Target, an AMP-binding enzyme from Actinomycetes: MIIRGGENIYPKEIEDVLVGDPAVLEAAVIGVPDETWGEVVVAYVQPRPGRTVDPTALRELCAHSLTGFKRPTAFFVVEALAKNAVGKIDKVSLRAAHAELSARS

Starting nanobody, numbered sequentially along the chain: QVQLQESGGGLVQPGGSLRLSCTASESLNYFIIIGWYRQISGKERELVARIRIADDRTDYSDSVKGRFTITRDNTKNTVYLQMNSLKRGDTAVYYCNAEYIDYNKAKDIWGQGTQVTVSS

The predicted pose of the binder on its target:
């Protein structure tokens, strides 16, 4: 659960919208710290083998399917998302990787 | 395996301009941040300019602010550094760096560099 502006945001709702794109194999939605907004929603998307995912198309899909405060502010395309021991996407390590890159600024 | 290739370096007089290109072997949408760094002879490699791919936010070192501009062209998988009003102190090897996430780990890759020489 992500809290933005006093509202609860559930990553699964957004992830379900993103996997509706036929080029998307899996999606991981996380909340990350933001200097301006406190916390923002970002999406990491793994394409299906041989497919290309267009972040502009994902943004449009979210705009049609989600109210504005639920929409990710950024869409990142990755080759693979690591899984934890129980086979779920490992959001702890993903959030840590995101934080590492943000700290390099 | 992602690769970066810089081009556009050369010899230029003080006050001149050059445009550097950094072309990636993959779509720019796979990267989080792409930046230009430089190594002045005898010095440590330092940030020049960087661009965040998701939203085009840019950051510049104070020494180049107002003179250099970083931009990108997704159709060519290329990030540019427009360098105007070049000074002798801008002489360096310029490197492109791209940061990405691979299997939930932060990683980066460097190009081989391109020489910029500002001399009369």
């Amino acid at each position: 659960m992500i809290i933005r502006g006093g509202e609860n945001i559930y990553p699964k709702e957004i992830e379900d919208v993103l996997v509706g794109d036929p080029a998307v194999l899996e999606a991981a939605v996380i909340g990350v710290p933001d200097e301006t907004w406190g916390e923002v929603v970002v999406a990491y998307v793994q394409p299906r083998p041989g497919r290309t995912v267009d972040p502009t198309a994902l943004r449009e899909l979210c705009a049609h399917s989600l109210t504005g405060f639920k929409r990710p502010t950024a869409f990142f395309v990755v080759e693979a998302l690591a899984k934890n021991a129980v086979g779920k996407i490992d959001k702890v390590s993903l959030r840590a990787a995101h934080a590492e890159l943000s700290a390099r600024s | 395996q992602v690769q970066l290739q810089e081009s556009g370096g050369g010899l230029v007089q003080p006050g001149g301009s050059l445009r550097l290109s950094c072309t990636a072997s993959e779509s720019l949408n796979y990267f989080i941040i792409i930046g230009w760094y430089r190594q002045i002879s005898g010095k440590e490699r330092e940030l020049v300019a960087r661009i965040r791919i998701a939203d085009d936010r840019t950051d510049y070192s104070d020494s180049v602010k107002g003179r250099f501009t970083i931009t990108r062209d997704n159709t060519k998988n290329t990030v540019y550094l427009q360098m105007n009003s070049l000074k002798r102190g801008d002489t360096a090897v310029y490197y492109c760096n791209a940061e990405y996430i691979d299997y939930n780990k932060a990683k980066d890759i460097w190009g081989q560099g391109t020489q910029v020489t500002v001399s009369s």

All structures and binding effects below were computed as predictions, and none was measured.

## Mutant 1: position 102

The substitution p.Asp102Asn replaced a CDR3 residue with no steady target contact. In the computational screen, it was predicted to leave binding about unchanged and was not kept. Asn102 lay against target Glu79 and hydrogen-bonded to it and to the Ala80 backbone, apparently for little net gain.

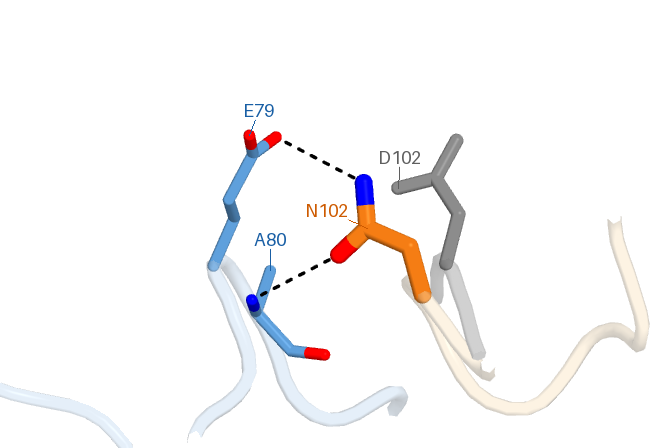
Binder p.Asp102Asn near target Glu79 and Ala80, with the old side chain gray, the new one orange and target residues blue. Here and below, any dashes link polar atoms that lie close in one sampled model; a bond that most other predictions lack is treated as absent in the text.

## Mutant 2: positions 31, 99 and 106

Next came p.Phe31Leu + p.Glu99Phe + p.Ala106Pro. Phe31 in CDR1 had no steady partner. In CDR3, Glu99 touched target Leu101 and formed a salt bridge with Arg104, while Ala106 touched target Glu100 and Leu101.

According to the structural model, the combination increased binding, and it became the parent sequence, the best design so far. Leu31 made no steady contact either. Phe99 covered target Glu100, Leu101 and Arg104, and Pro106 met Ala97 and Glu100. Nonpolar packing along this helix may have outweighed the lost salt bridge, though no single substitution could be credited.

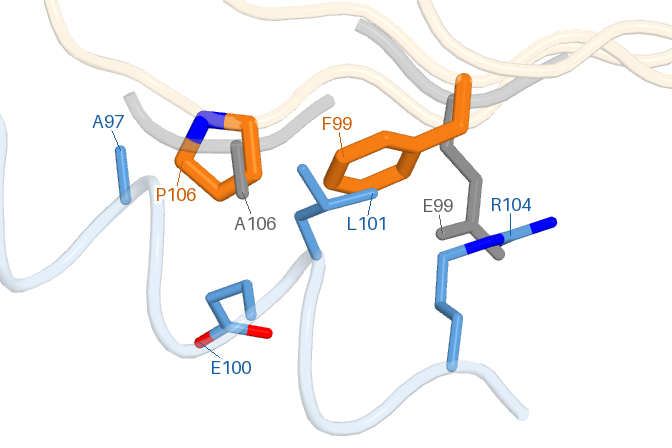
Binder p.Glu99Phe + p.Ala106Pro beside target Ala97, Glu100, Leu101 and Arg104.

## Mutant 3: position 103

In CDR3, p.Tyr103Ile replaced a residue that touched target Leu81 and Ala82 and shared a backbone-to-backbone hydrogen bond with Ala80. Against the parent sequence, it was predicted to make a far poorer binder and was dropped. Ile103 retained only the Ala82 contact. Its branching close to the main chain may have disturbed the backbone pairing.

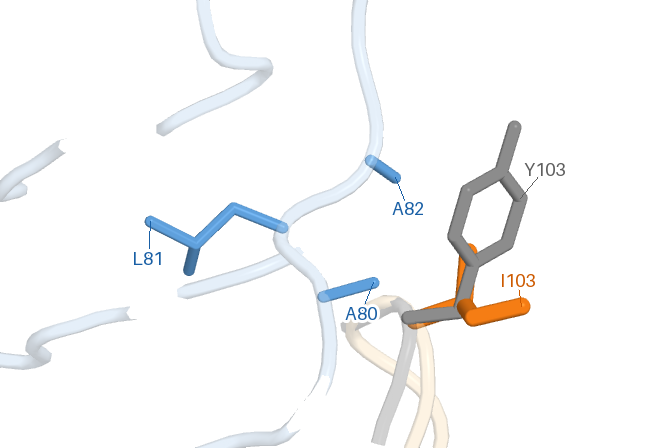
Binder p.Tyr103Ile beside target Ala80, Leu81 and Ala82.

## Mutant 4: position 32

The CDR1 residue changed by p.Ile32Gln had rested on target Phe76 and Leu101. The screen predicted stronger binding, and this became the parent sequence. Gln32 kept both contacts and added a hydrogen bond to the target's Val77 backbone. Glutamine probably suited the site because its methylenes could pack while its amide reached the strand.

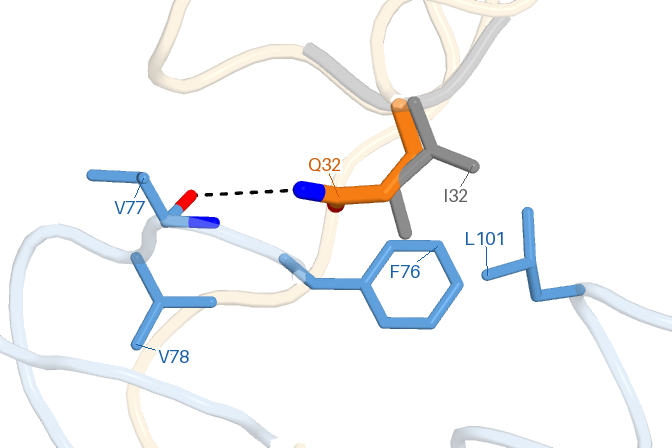
Binder p.Ile32Gln among target Phe76, Val77, Val78 and Leu101.

## Mutant 5: position 103

With p.Tyr103Phe, a hydroxyl was removed from the residue that touched target Ala80 and Ala82 and paired with the Ala80 backbone. Modelled binding was essentially unaffected, so tyrosine stayed. Phe103 preserved all these interactions. Set beside the isoleucine result, this suggested that the ring mattered and the hydroxyl did not.

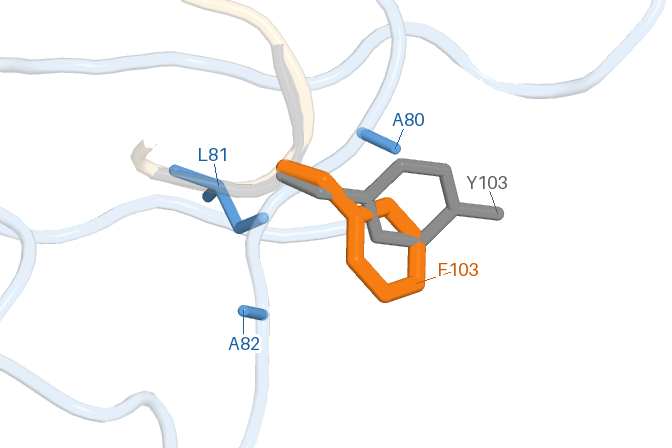
Binder p.Tyr103Phe beside target Ala80, Leu81 and Ala82.

## Mutant 6: positions 29, 30 and 32

CDR1 received p.Asn29Trp + p.Tyr30Ile + p.Gln32Trp. Asn29 had only grazed the target around Thr52 to Pro55 and Val77. Tyr30 lay on target Pro47 and Val77 to Glu79, and Gln32 combined its packing with the Val77 hydrogen bond.

The result was predicted to be a poorer binder than the parent sequence and was discarded. Trp29 contacted target Asp54, Pro55 and Val77, Ile30 kept only Val77 and Glu79, and Trp32 met Phe76, His98 and Leu101. Hydrogen bonds from binder residues 32 and 50 disappeared. Extra bulk may have shifted the loops, but the individual effects could not be separated.

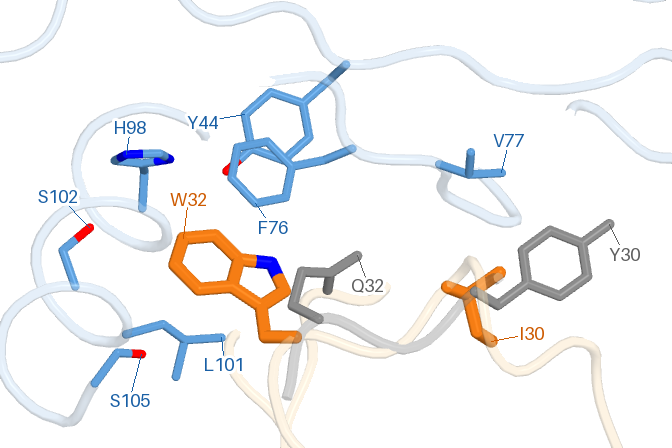
Binder p.Gln32Trp + p.Tyr30Ile with nearby target residues including Phe76, Val77, His98 and Leu101.

## Mutant 7: position 104

The substitution p.Asn104His altered a well-connected CDR3 residue. Asn104 hydrogen-bonded to target Ser93 and the backbones of Ala82 and Asp90, and sat against Ala82, Ser93 and Leu94. Binding was predicted to weaken, so asparagine stayed.

His104 kept those hydrogen bonds and also pressed on target Leu81 and Asp90, but binder Tyr103 lost its backbone bond to target Ala80. The larger ring probably fitted at its neighbor's expense.

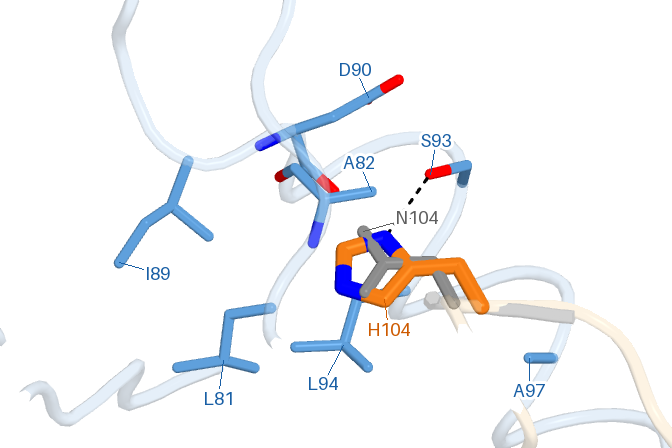
Binder p.Asn104His among target residues including Leu81, Ala82, Asp90, Ser93 and Leu94.

## Mutant 8: positions 54, 99 and 104

In p.Ala54Asn + p.Phe99Asn + p.Asn104Gly, the outgoing residues were CDR2 Ala54 on target Phe76, Phe99 on the target helix, and Asn104 with its hydrogen-bond network. According to the model, binding decreased sharply, and none was kept.

Asn54 touched target Ala74 and Phe76 and bonded to the Phe75 backbone. However, Asn99 lost target Glu100, Gly104 hardly reached the target, and binder Gln32 traded its bond to target Val77 for one to Tyr44. Losing the Asn104 network was a plausible cause, though not an isolated one.

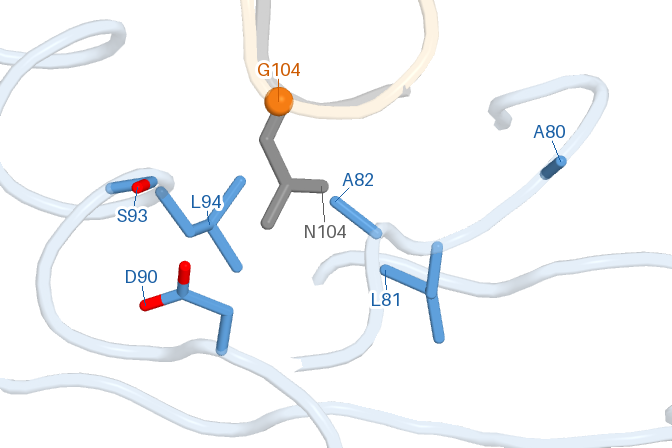
Binder p.Asn104Gly near target Ala80 to Ala82, Asp90, Ser93 and Leu94.

## Mutant 9: position 50

In CDR2, p.Arg50Ala shortened a residue that hydrogen-bonded to the backbone of target Arg104. The mutant was predicted to bind about as well as the parent sequence and was not adopted. Ala50 had no steady contact, so that bond seemed dispensable.

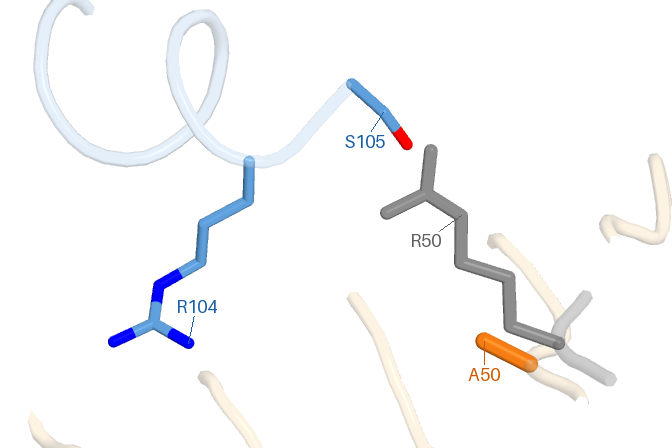
Binder p.Arg50Ala near target Arg104 and Ser105.

## Mutant 10: positions 30, 103 and 104

The set p.Tyr30Arg + p.Tyr103Phe + p.Asn104Ile changed the ring lying on target Pro47 and Val77 to Glu79, the residue paired with Ala80, and the amide bonded to Ala82, Asp90 and Ser93. The screen predicted much weaker binding, and the set was rejected.

The model could not place this binder reliably, leaving no contacts to interpret. Phe103 had been tolerated alone, so suspicion fell on Arg30 or on Ile104, whose side chain cannot hydrogen-bond.

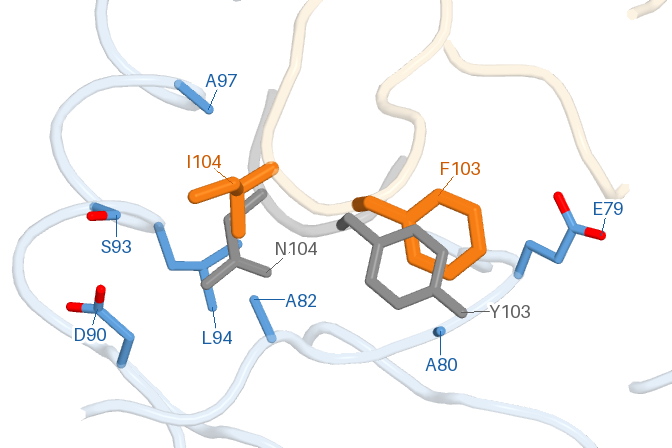
Binder p.Asn104Ile + p.Tyr103Phe with target residues including Ala80, Ala82, Asp90 and Ser93.

## Mutant 11: position 30

On its own, p.Tyr30Val removed the ring spanning target Pro47, Val77, Val78 and Glu79. Modelled binding was largely unaffected, and tyrosine was retained. Val30 reached only target Val78 and Glu79, suggesting that the ring's wider coverage added little.

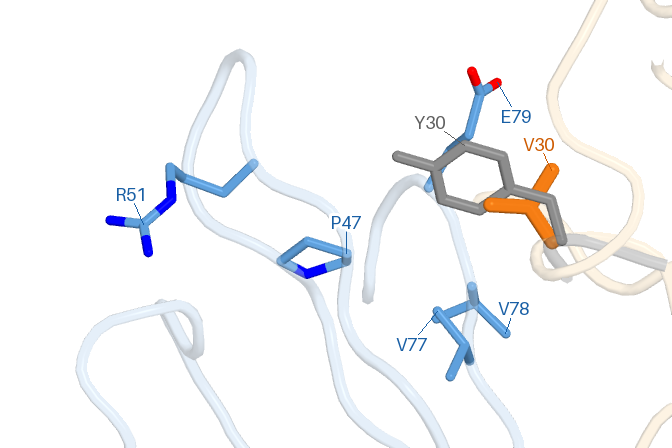
Binder p.Tyr30Val near target Pro47, Arg51 and Val77 to Glu79.

## Mutant 12: position 106

The substitution p.Pro106Leu replaced the proline resting on target Ala97 and Glu100. It was predicted to give a poorer binder than the parent sequence and was dropped. Leu106 instead met target Glu100, Leu101 and Arg104, while binder Phe99 lost the first two of these and binder Gln32 lost its bond to target Val77. Leucine probably competed with Phe99 for space, and proline may also have steadied the loop.

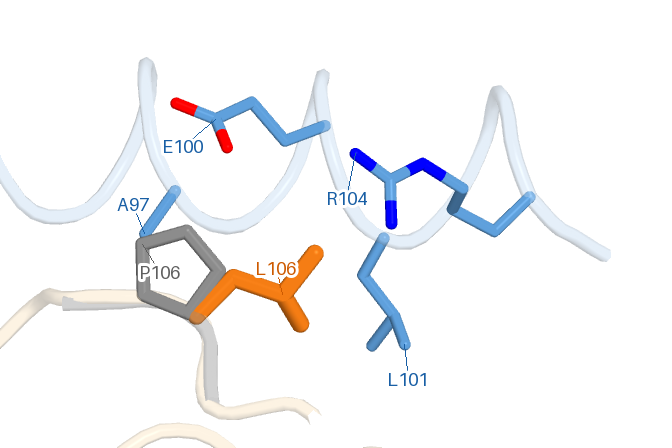
Binder p.Pro106Leu beside target Ala97, Glu100, Leu101 and Arg104.

## Mutant 13: position 52

Before p.Arg52Phe, this CDR2 residue only brushed Ser105 at the end of the target chain. The screen predicted stronger binding, making this the new parent sequence. Phe52 settled against target Ser105. The ring may have packed better than a flexible arginine, and removing a positive charge near target Arg104 may have helped.

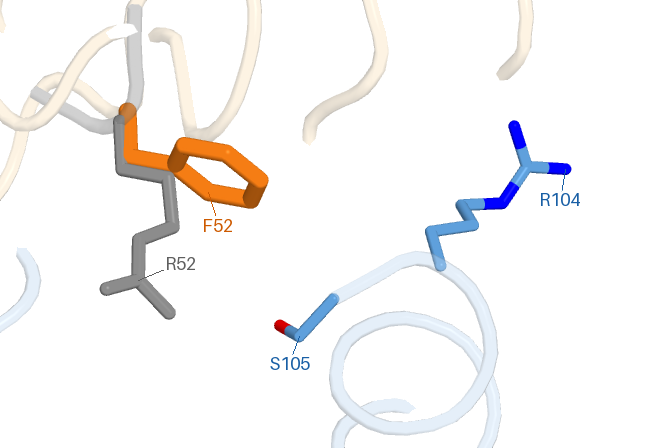
Binder p.Arg52Phe beside target Arg104 and Ser105.

## Mutant 14: position 29

With p.Asn29Asp, a charge entered a position that skimmed target Thr52, Val53 and Val77. According to the model, binding was about the same, and asparagine stayed. Asp29 merely skimmed target Thr52 and Val77, probably too lightly for its charge to matter.

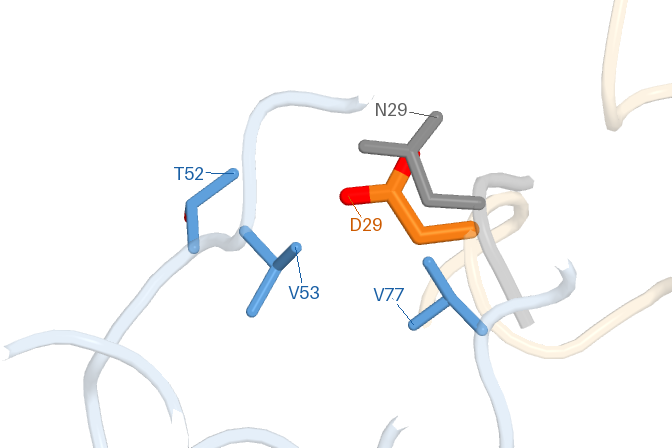
Binder p.Asn29Asp near target Thr52, Val53 and Val77.

## Mutant 15: position 101

In CDR3, p.Ile101Lys replaced a side chain nestled against target Tyr44, Ala97 and Leu101. It was predicted to make a far poorer binder than the parent sequence and was rejected. No reliable binding pose emerged. The likely reason was the cost of burying a charge in a hydrophobic site.

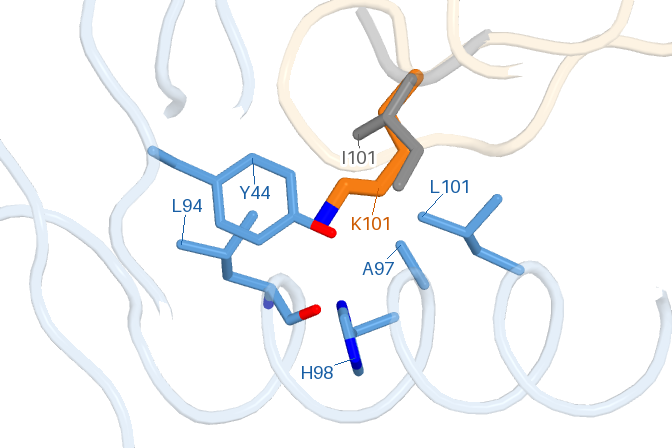
Binder p.Ile101Lys, laid onto the earlier design's pose, among target Tyr44, Leu94, Ala97, His98 and Leu101.

## Mutant 16: position 99

The substitution p.Phe99Val shrank the residue covering target Glu100, Leu101 and Arg104. Binding was predicted to weaken, so phenylalanine stayed. Val99 no longer reached target Glu100. Binder Ile33 also lost target Leu101 and Arg104, and binder Gln32 switched its hydrogen bond from target Val77 to Tyr44. The large ring therefore seemed to support its neighbors as well as cover the helix.

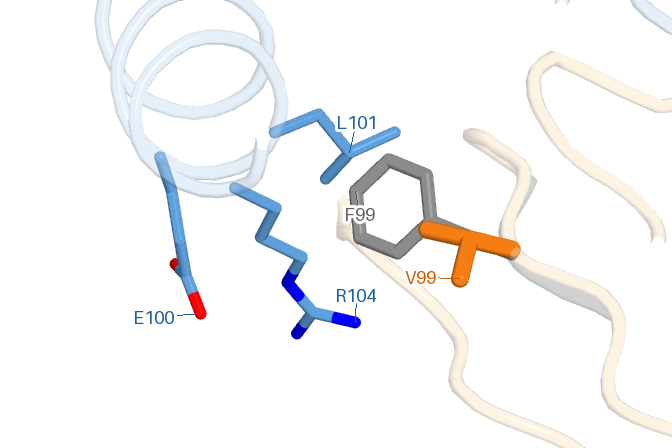
Binder p.Phe99Val beside target Glu100, Leu101 and Arg104.

## Mutant 17: position 104

With p.Asn104Phe, a nonpolar ring replaced the amide bonded to target Ala82, Asp90 and Ser93. Modelled binding decreased, and the substitution was not kept. Phe104 touched target Leu81, Ala82, Ile89, Asp90, Ser93 and Leu94 but formed no hydrogen bonds. As with histidine, binder Tyr103 lost its bond to target Ala80, again suggesting that a ring crowded this site.

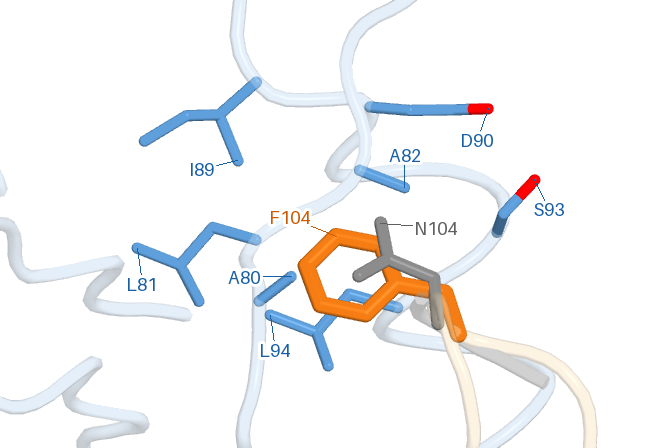
Binder p.Asn104Phe among target Ala80 to Ala82, Ile89, Asp90, Ser93 and Leu94.

## Mutant 18: position 102

The substitution p.Asp102Ser removed a negative charge that now lay near target Glu79. Predicted binding matched the parent sequence closely, and aspartate stayed. Ser102 scarcely touched target Glu79 and Ala80. Together with the asparagine result, this implied that any repulsion was minor.

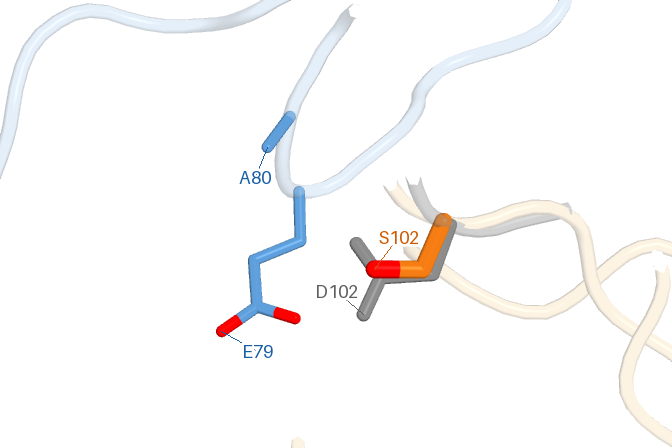
Binder p.Asp102Ser near target Glu79 and Ala80.

## The resulting design

The best design overall was mutant 13, carrying p.Phe31Leu + p.Ile32Gln + p.Arg52Phe + p.Glu99Phe + p.Ala106Pro. It was predicted to bind far better than the starting nanobody, with a confidently modelled interface.

Final sequence: QVQLQESGGGLVQPGGSLRLSCTASESLNYLQIIGWYRQISGKERELVARIFIADDRTDYSDSVKGRFTITRDNTKNTVYLQMNSLKRGDTAVYYCNAFYIDYNKPKDIWGQGTQVTVSS

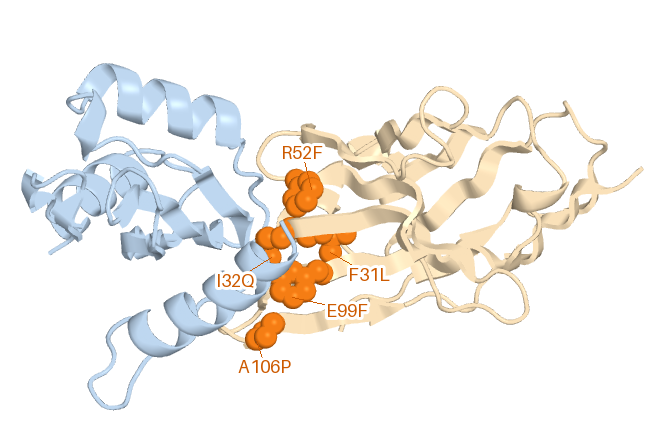
The final complex, with the target pale blue, the binder pale orange and side chains that differ from the start as orange spheres.

## What this target wants

The predictions favored nonpolar packing along the target helix from Ala97 to Arg104, using hydrophobic Ile101, a large ring at 99 and compact Pro106 on the binder. They also favored Phe52 against target Ser105.

Beside that patch, they favored hydrogen bonds to the target backbone: binder Gln32 to Val77, an aromatic residue at binder 103 paired with Ala80, and the small amide of binder Asn104 reaching Ala82 and Asp90, as well as Ser93.

Binder positions 29, 30, 50 and 102 tolerated the single substitutions tried. The predictions argued against lysine at 101, isoleucine at 103, valine at 99, leucine at 106 and rings at 104, where added contacts came with the loss of a neighboring backbone bond.